# Interface mutations in a minibinder against human Mucin-6

The target is human Mucin-6 (MUC6).

Target sequence: GHCSLEGGSFVTTFDARPYRFHGTCTYILLQSPQLPEDGALMAVYDKSGVSHSETSLVAVVYLSRQDKIVISQDEVVTNNGEAKWLPYKTRNITVFRQTSTHLQMATSFGLELVVQLRPIFQAYVTVGPQFRGQTRGLCGNFNGDTTDDFTTSMGIAEGTASLFVDSWRAGNCPAALERETDPCS

Starting binder sequence: GSAEEIRKLVEDAKKELEEARRLFEEAKRLAEEGNLEEAEYLLMESILELLEAIFELREAARLAGDERLTEELERLAEELLKLIIEVERLYVEIEREE

The two are predicted to dock like this:
Amino acid sequence: GHCSLEGGSFVTTFDARPYRFHGTCTYILLQSPQLPEDGALMAVYDKSGVSHSETSLVAVVYLSRQDKIVISQDEVVTNNGEAKWLPYKTRNITVFRQTSTHLQMATSFGLELVVQLRPIFQAYVTVGPQFRGQTRGLCGNFNGDTTDDFTTSMGIAEGTASLFVDSWRAGNCPAALERETDPCS
Amino acid sequence: GSAEEIRKLVEDAKKELEEARRLFEEAKRLAEEGNLEEAEYLLMESILELLEAIFELREAARLAGDERLTEELERLAEELLKLIIEVERLYVEIEREE
Repeated sequence: GHCSLEGGSFVTTFDARPYRFHGTCTYILLQSPQLPEDGALMAVYDKSGVSHSETSLVAVVYLSRQDKIVISQDEVVTNNGEAKWLPYKTRNITVFRQTSTHLQMATSFGLELVVQLRPIFQAYVTVGPQFRGQTRGLCGNFNGDTTDDFTTSMGIAEGTASLFVDSWRAGNCPAALERETDPCS
Repeated sequence: GSAEEIRKLVEDAKKELEEARRLFEEAKRLAEEGNLEEAEYLLMESILELLEAIFELREAARLAGDERLTEELERLAEELLKLIIEVERLYVEIEREE
């Protein structure tokens, strides 16, 4: 399964459903019982400096009971607040520079994250087949059906991306603003 | 049957592609003139236009009820991805010169 967070605040779910949202919060991308130690992958969005989008991705966070790994657009990688030299390794996770512009977080539990640092900060999430039907968050539920990918944190399937995205906020943030012109279906 | 919606998505993608090409050419000119920071900005804007076009083509492919149309729309999106790679290569090249 593949989920992407691309420039312009575009998202494509594990079931290949594209959508766009504008918000300035931390959002849950992926939760699953397949992630050890109550793991979750999260995305941080903030106001954009470019003309085509109000918001952009500024960091990706992997959080569990053991680790809080932050990969930010300023190219600094931290774990539990401590800056790390790459390659960096924990029991189950390796973070390394894949190319001059890309970082990779590889894990033993079927999650892979590739972060493009430049020119535009973007993230690509890959999960193994054991995650099928067992994911929730902005990357959708990975059940092969795009009609329920907008399932909220309360389990309600929504027809609009904004309500779905707002339900996956991780913290006290203002609700995401809908665009006045809605270019997505 | 969403043929009208698909047509609109494809028309919007074409407009964004044309703007992306204009931005790319302007960025090349600016880089040759030594205005590297503005060139980088235009390259980023070109990539953003291309990403918008790609998302419209992906949505059109999702709405298509015909296998041939789906494959054609996906092929067009792949061509735009190749152009993004070309724009990104120039960005990295300019960045190294700074």

All structures and effects described here are computational predictions, and no binding was measured.

## 1. p.Tyr41Arg, p.Met44Thr and p.Leu81Trp

Together, the binder mutations p.Tyr41Arg, p.Met44Thr and p.Leu81Trp are predicted to be neutral relative to the starting design, which remains the running best. Arg41 gives up the tyrosine's faint contact with target Ser51. Thr44 rests against target Ile120, which methionine only grazes, and Trp81 reaches target Glu6 from a previously unengaged position. These gains may be offset by lost packing of binder Glu45 on target His52 and binder Leu51 on target Glu6.

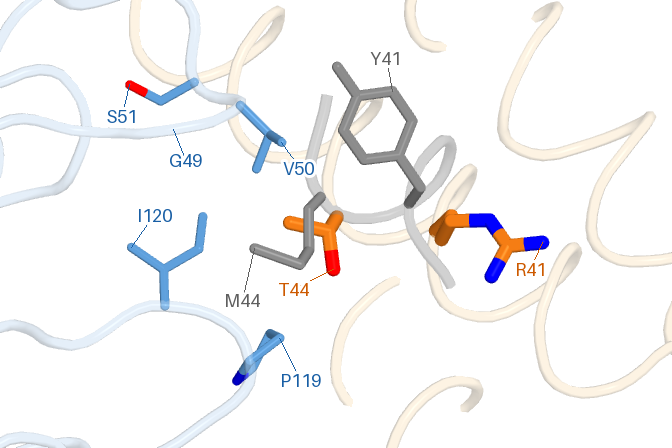
Binder p.Met44Thr and p.Tyr41Arg, with old side chains in gray, new ones in orange, and target residues including Ser51 and Ile120 in blue. These views use one predicted model apiece and draw its polar contacts as dashes; a bond that most other predictions lack is treated as absent in the text.

## 2. p.Tyr41Arg, p.Met44Thr and p.Glu95Tyr

Combining p.Tyr41Arg and p.Met44Thr with p.Glu95Tyr is predicted to weaken binding, and the mutant is dropped. Positions 41 and 44 behave as before. On binder helix 3, Tyr95 still lies against target Arg118, but a hydrogen bond replaces the glutamate's salt bridge. Binder Arg58 also loses its salt bridge to target Glu6, so poorer charge pairing is a plausible cause.

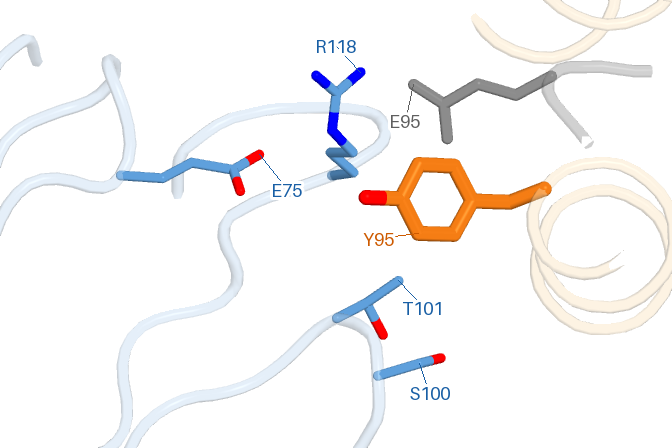
Binder p.Glu95Tyr with target Ser100, Thr101 and Arg118.

## 3. p.Tyr41Arg and p.Met44Ile

The pair p.Tyr41Arg and p.Met44Ile is predicted to be beneficial, and this mutant becomes the running best. Arg41 again has no lasting target contact, while Ile44 turns methionine's glancing contacts into packing against target Ile120. A branched, fully nonpolar side chain may suit this hydrophobic partner. However, threonine makes the same contact, and neither mutation is tested alone.

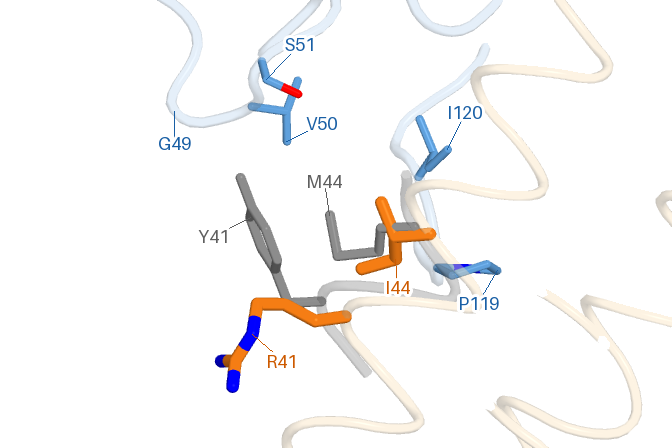
Binder p.Met44Ile and p.Tyr41Arg with target Val50, Ser51, Pro119 and Ile120.

## 4. p.Leu48Tyr

On its own, p.Leu48Tyr is predicted to strengthen binding and is carried forward. At this helix 2 position, leucine and tyrosine both contact target Gly7, Val50, His52 and Ile120, so no new partner explains the gain. The larger, flat ring may fill the space among these residues more completely.

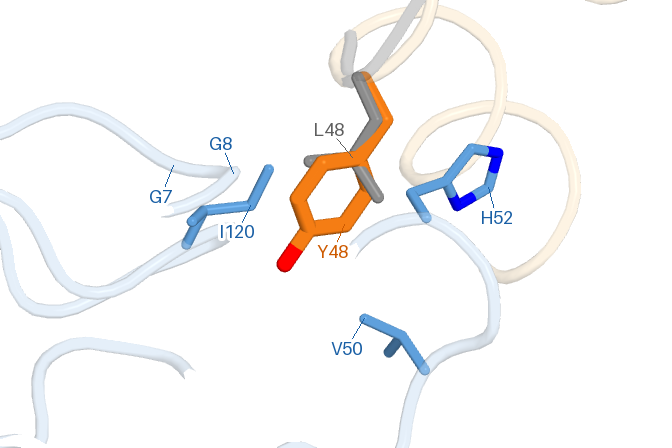
Binder p.Leu48Tyr with target Gly7, Val50, His52 and Ile120.

## 5. p.Ile44Thr, p.Tyr48Leu and p.Ile84Leu

The mutant carrying p.Ile44Thr, p.Tyr48Leu and p.Ile84Leu is predicted to be strongly deleterious and is discarded. Binder positions 44 and 48 keep their partners, and position 84 has no stable target contact with either side chain. Elsewhere, binder Glu45 loses target His52, and binder Arg58 loses its hydrogen bond to target Thr12 and its packing on Pro18. Undoing the favorable tyrosine probably contributes.

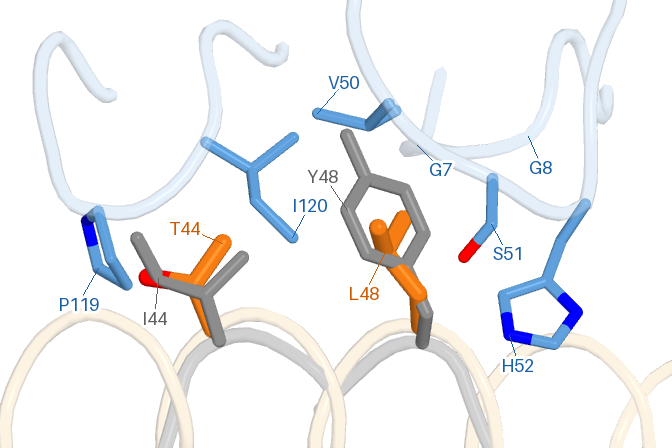
Binder p.Tyr48Leu and p.Ile44Thr with target Gly7, Val50, His52 and Ile120.

## 6. p.Ile44Thr, p.Tyr48Leu and p.Ile85Arg

Weaker binding is predicted when p.Ile44Thr and p.Tyr48Leu accompany p.Ile85Arg, so the running best stands. Neither Ile85 nor Arg85 engages the target consistently, and positions 44 and 48 retain their neighbors. Binder Glu45 again separates from target His52, which, along with the missing tyrosine ring, may loosen this end of the interface.

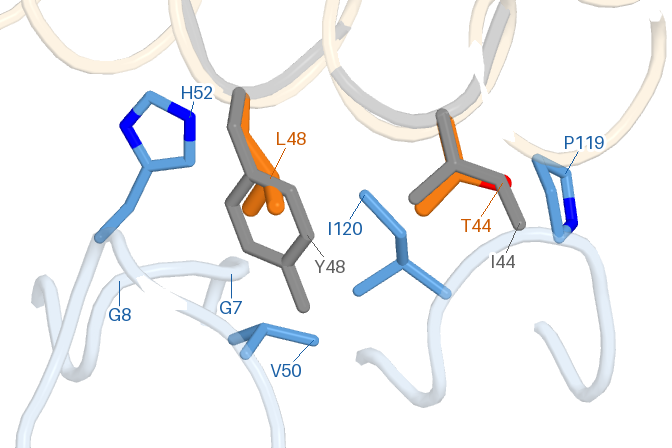
Binder p.Tyr48Leu and p.Ile44Thr with target Val50, His52, Pro119 and Ile120.

## 7. p.Leu51Trp

The mutation p.Leu51Trp is predicted to be neutral and is not retained. Tryptophan keeps leucine's contacts with target Glu6 and Gly7 and adds packing and a hydrogen bond to target Gln122. Nearby contacts shift: binder Glu45 trades target His52 for Val50 and Ser51, and binder Glu52 gains target His52 while binder Tyr48 loses it. Binder Phe55 also loses target Tyr19. The bulky indole appears to redistribute contacts without net benefit.

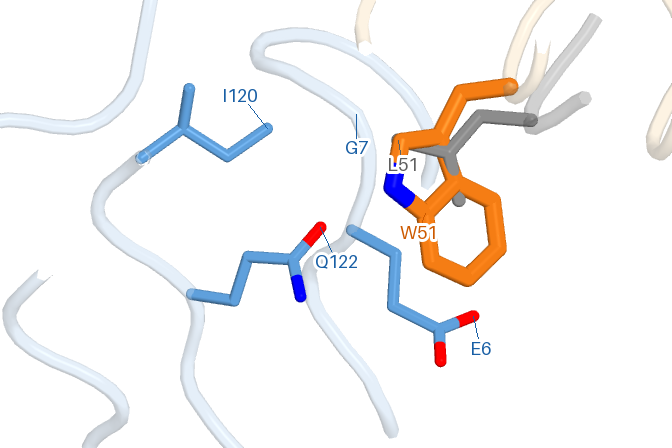
Binder p.Leu51Trp with target Glu6, Gly7, Ile120 and Gln122.

## 8. p.Ile44Thr, p.Tyr48Leu and p.Arg58Lys

Introducing p.Ile44Thr, p.Tyr48Leu and p.Arg58Lys is predicted to weaken binding greatly, and none is kept. Lys58 reproduces arginine's salt bridge to target Glu6, hydrogen bond to Thr12 and packing on Pro18. Positions 44 and 48 also keep their partners, so the contacts do not explain the decline. Mutants 5, 6 and 8 all lack Tyr48, consistent with a preference for that ring, although each carries other mutations.

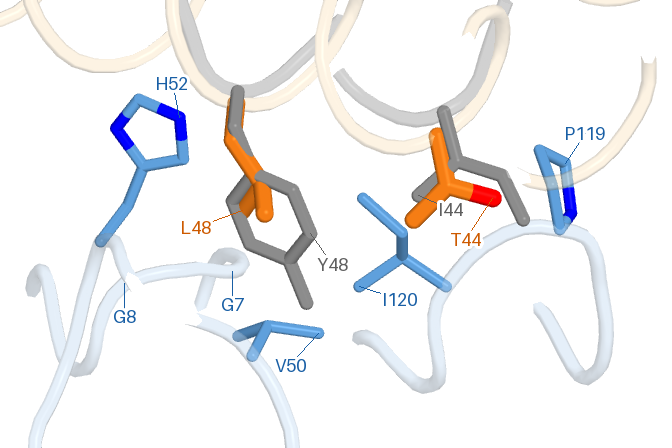
Binder p.Tyr48Leu and p.Ile44Thr with target Gly7, Gly8, Val50, His52 and Ile120.

## 9. p.Glu59Leu and p.Arg62Tyr

Jointly, p.Glu59Leu and p.Arg62Tyr are predicted to be slightly beneficial, and both enter the running best. Leu59 settles against target Pro18, which glutamate only brushes. Binder Arg62 places a positive charge near target Arg17, whereas Tyr62 hydrogen-bonds to that residue and packs against target Arg17, Pro18 and Thr146. Relief of repulsion and added nonpolar contact may both help, but their shares cannot be separated.

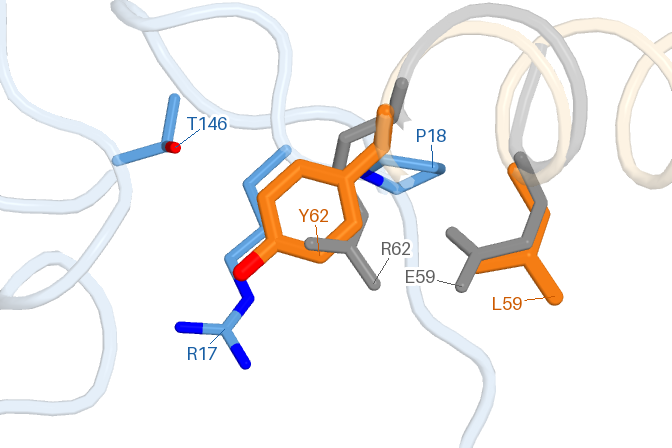
Binder p.Arg62Tyr and p.Glu59Leu with target Arg17, Pro18 and Thr146.

## 10. p.Ile44Thr and p.Glu88Met

With p.Ile44Thr and p.Glu88Met, predicted binding is essentially unchanged, and neither is adopted. Ile44 merely skims target Pro119 in the running best, while Thr44 packs against both Pro119 and Ile120. Met88 keeps target Pro119 and reaches Thr101, but forfeits glutamate's hydrogen bond to target Gln116. Binder Tyr91 also gains contact with target Arg118. The extra packing may balance the lost polar interaction.

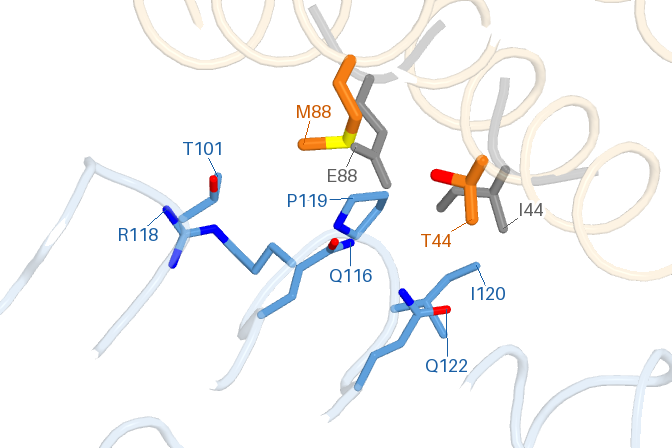
Binder p.Glu88Met and p.Ile44Thr with target Thr101, Gln116, Pro119 and Ile120.

## 11. p.Glu88Met

Alone, p.Glu88Met is predicted to be deleterious and is set aside. Methionine touches target Gln116 and Pro119 but lacks the hydrogen bond to Gln116. Binder Val92 and Arg96 gain contacts with target Thr101 and Ser100, respectively, while binder Ile47 loses target Ile120 and binder Leu51 loses target Glu6. A good hydrogen-bond acceptor seems preferable at position 88, and Thr44 may compensate for its absence in mutant 10.

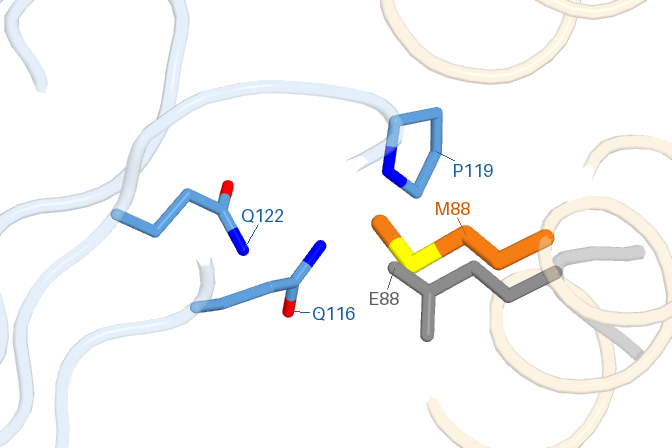
Binder p.Glu88Met with target Gln116, Pro119 and Gln122.

## 12. p.Leu51Trp

In the running best that now includes Leu59 and Tyr62, p.Leu51Trp is again predicted to be neutral. Trp51 preserves leucine's packing on target Glu6, Gly7 and Phe10 and hydrogen-bonds to Gln122. Binder Glu49 and Phe55 gain contacts with target His52 and Arg20, respectively. In apparent exchange, binder Arg58 and Tyr62 lose their hydrogen bonds to target Thr12 and Arg17, and binder Leu59 leaves target Pro18.

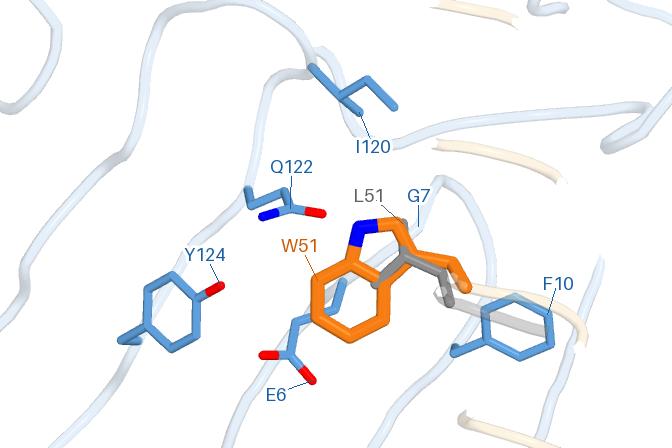
Binder p.Leu51Trp with target Glu6, Gly7, Phe10 and Gln122.

## 13. p.Ala3Glu, p.Leu42Glu and p.Leu51Trp

The combination of p.Ala3Glu, p.Leu42Glu and p.Leu51Trp is predicted to have little effect, leaving the running best in place. Binder positions 3 and 42 form no persistent target contacts before or after mutation. Trp51 again reaches target Gln122, with the same surrounding shifts as in mutant 12 except that Tyr62 keeps its hydrogen bond. The added glutamates appear to be tolerated.

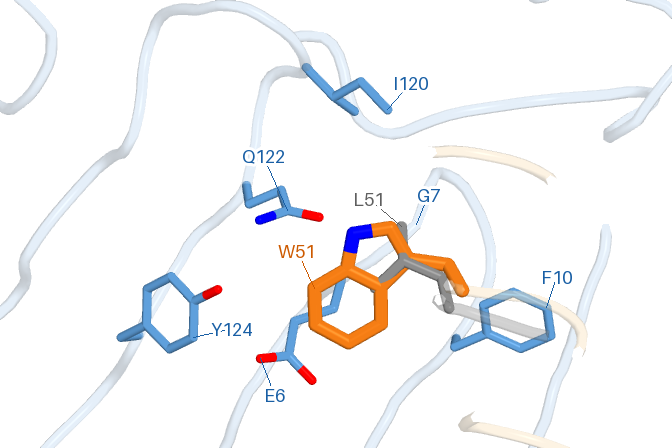
Binder p.Leu51Trp with target Glu6, Phe10, Gln122 and Tyr124.

## 14. p.Tyr62Trp

A neutral effect is predicted for p.Tyr62Trp, so tyrosine stays. Tryptophan covers the same target residues, Arg17, Pro18 and Thr146, but hydrogen-bonds to Thr146 instead of Arg17. Binder Ile44 also regains target Ile120. Either uncharged aromatic side chain seems to suit position 62.

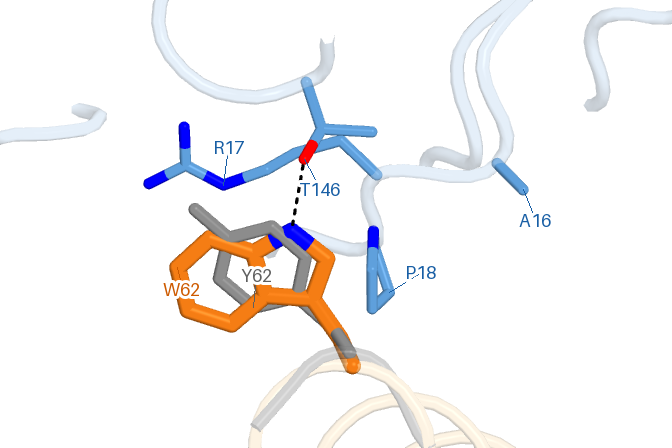
Binder p.Tyr62Trp with target Arg17, Pro18 and Thr146.

## Final design and target preferences

The best design overall is mutant 9, which carries p.Tyr41Arg, p.Met44Ile, p.Leu48Tyr, p.Glu59Leu and p.Arg62Tyr. It is predicted to bind far better than the starting design, and its interface is modelled with confidence.

Final binder sequence: GSAEEIRKLVEDAKKELEEARRLFEEAKRLAEEGNLEEAERLLIESIYELLEAIFELRLAAYLAGDERLTEELERLAEELLKLIIEVERLYVEIEREE

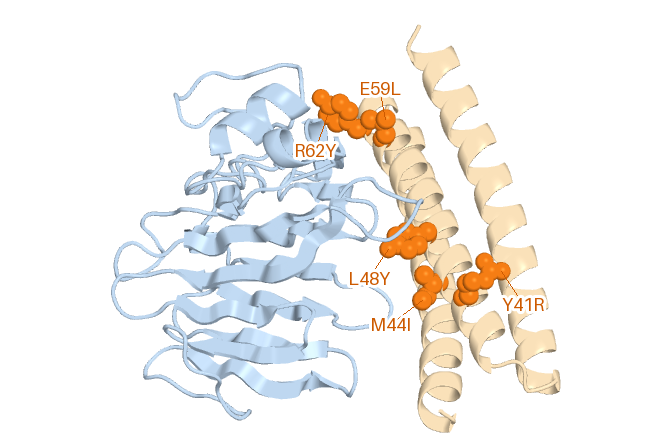
The final complex, with the target in pale blue, the binder in pale orange and side chains that differ from the start as orange spheres.

The predictions favor an interface carried mainly by binder helix 2. The clearest preference is for tyrosine over leucine at position 48, against target Gly7, Val50, His52 and Ile120. Binder Ile47, Leu51, Phe55 and Leu59 extend the nonpolar surface from target Pro119 across Phe10 to Pro18. At binder position 62, an uncharged aromatic residue appears to suit the surroundings of target Arg17.

Polar contacts flank this surface. On helix 2, Glu52 and Arg58 form salt bridges with target Arg20 and Glu6, respectively. On helix 3, Glu88 hydrogen-bonds to target Gln116 and Glu95 pairs with target Arg118, while Tyr91 between them rests on target Pro119.

The predictions argue against returning binder position 48 to leucine or placing methionine alone at 88. More tentatively, because these were varied only in combination, they disfavor removing the negative charge at 95 or keeping a positive charge at 62. Tryptophan at 51 or 62 is tolerated but brings no predicted gain, even where it forms a new hydrogen bond.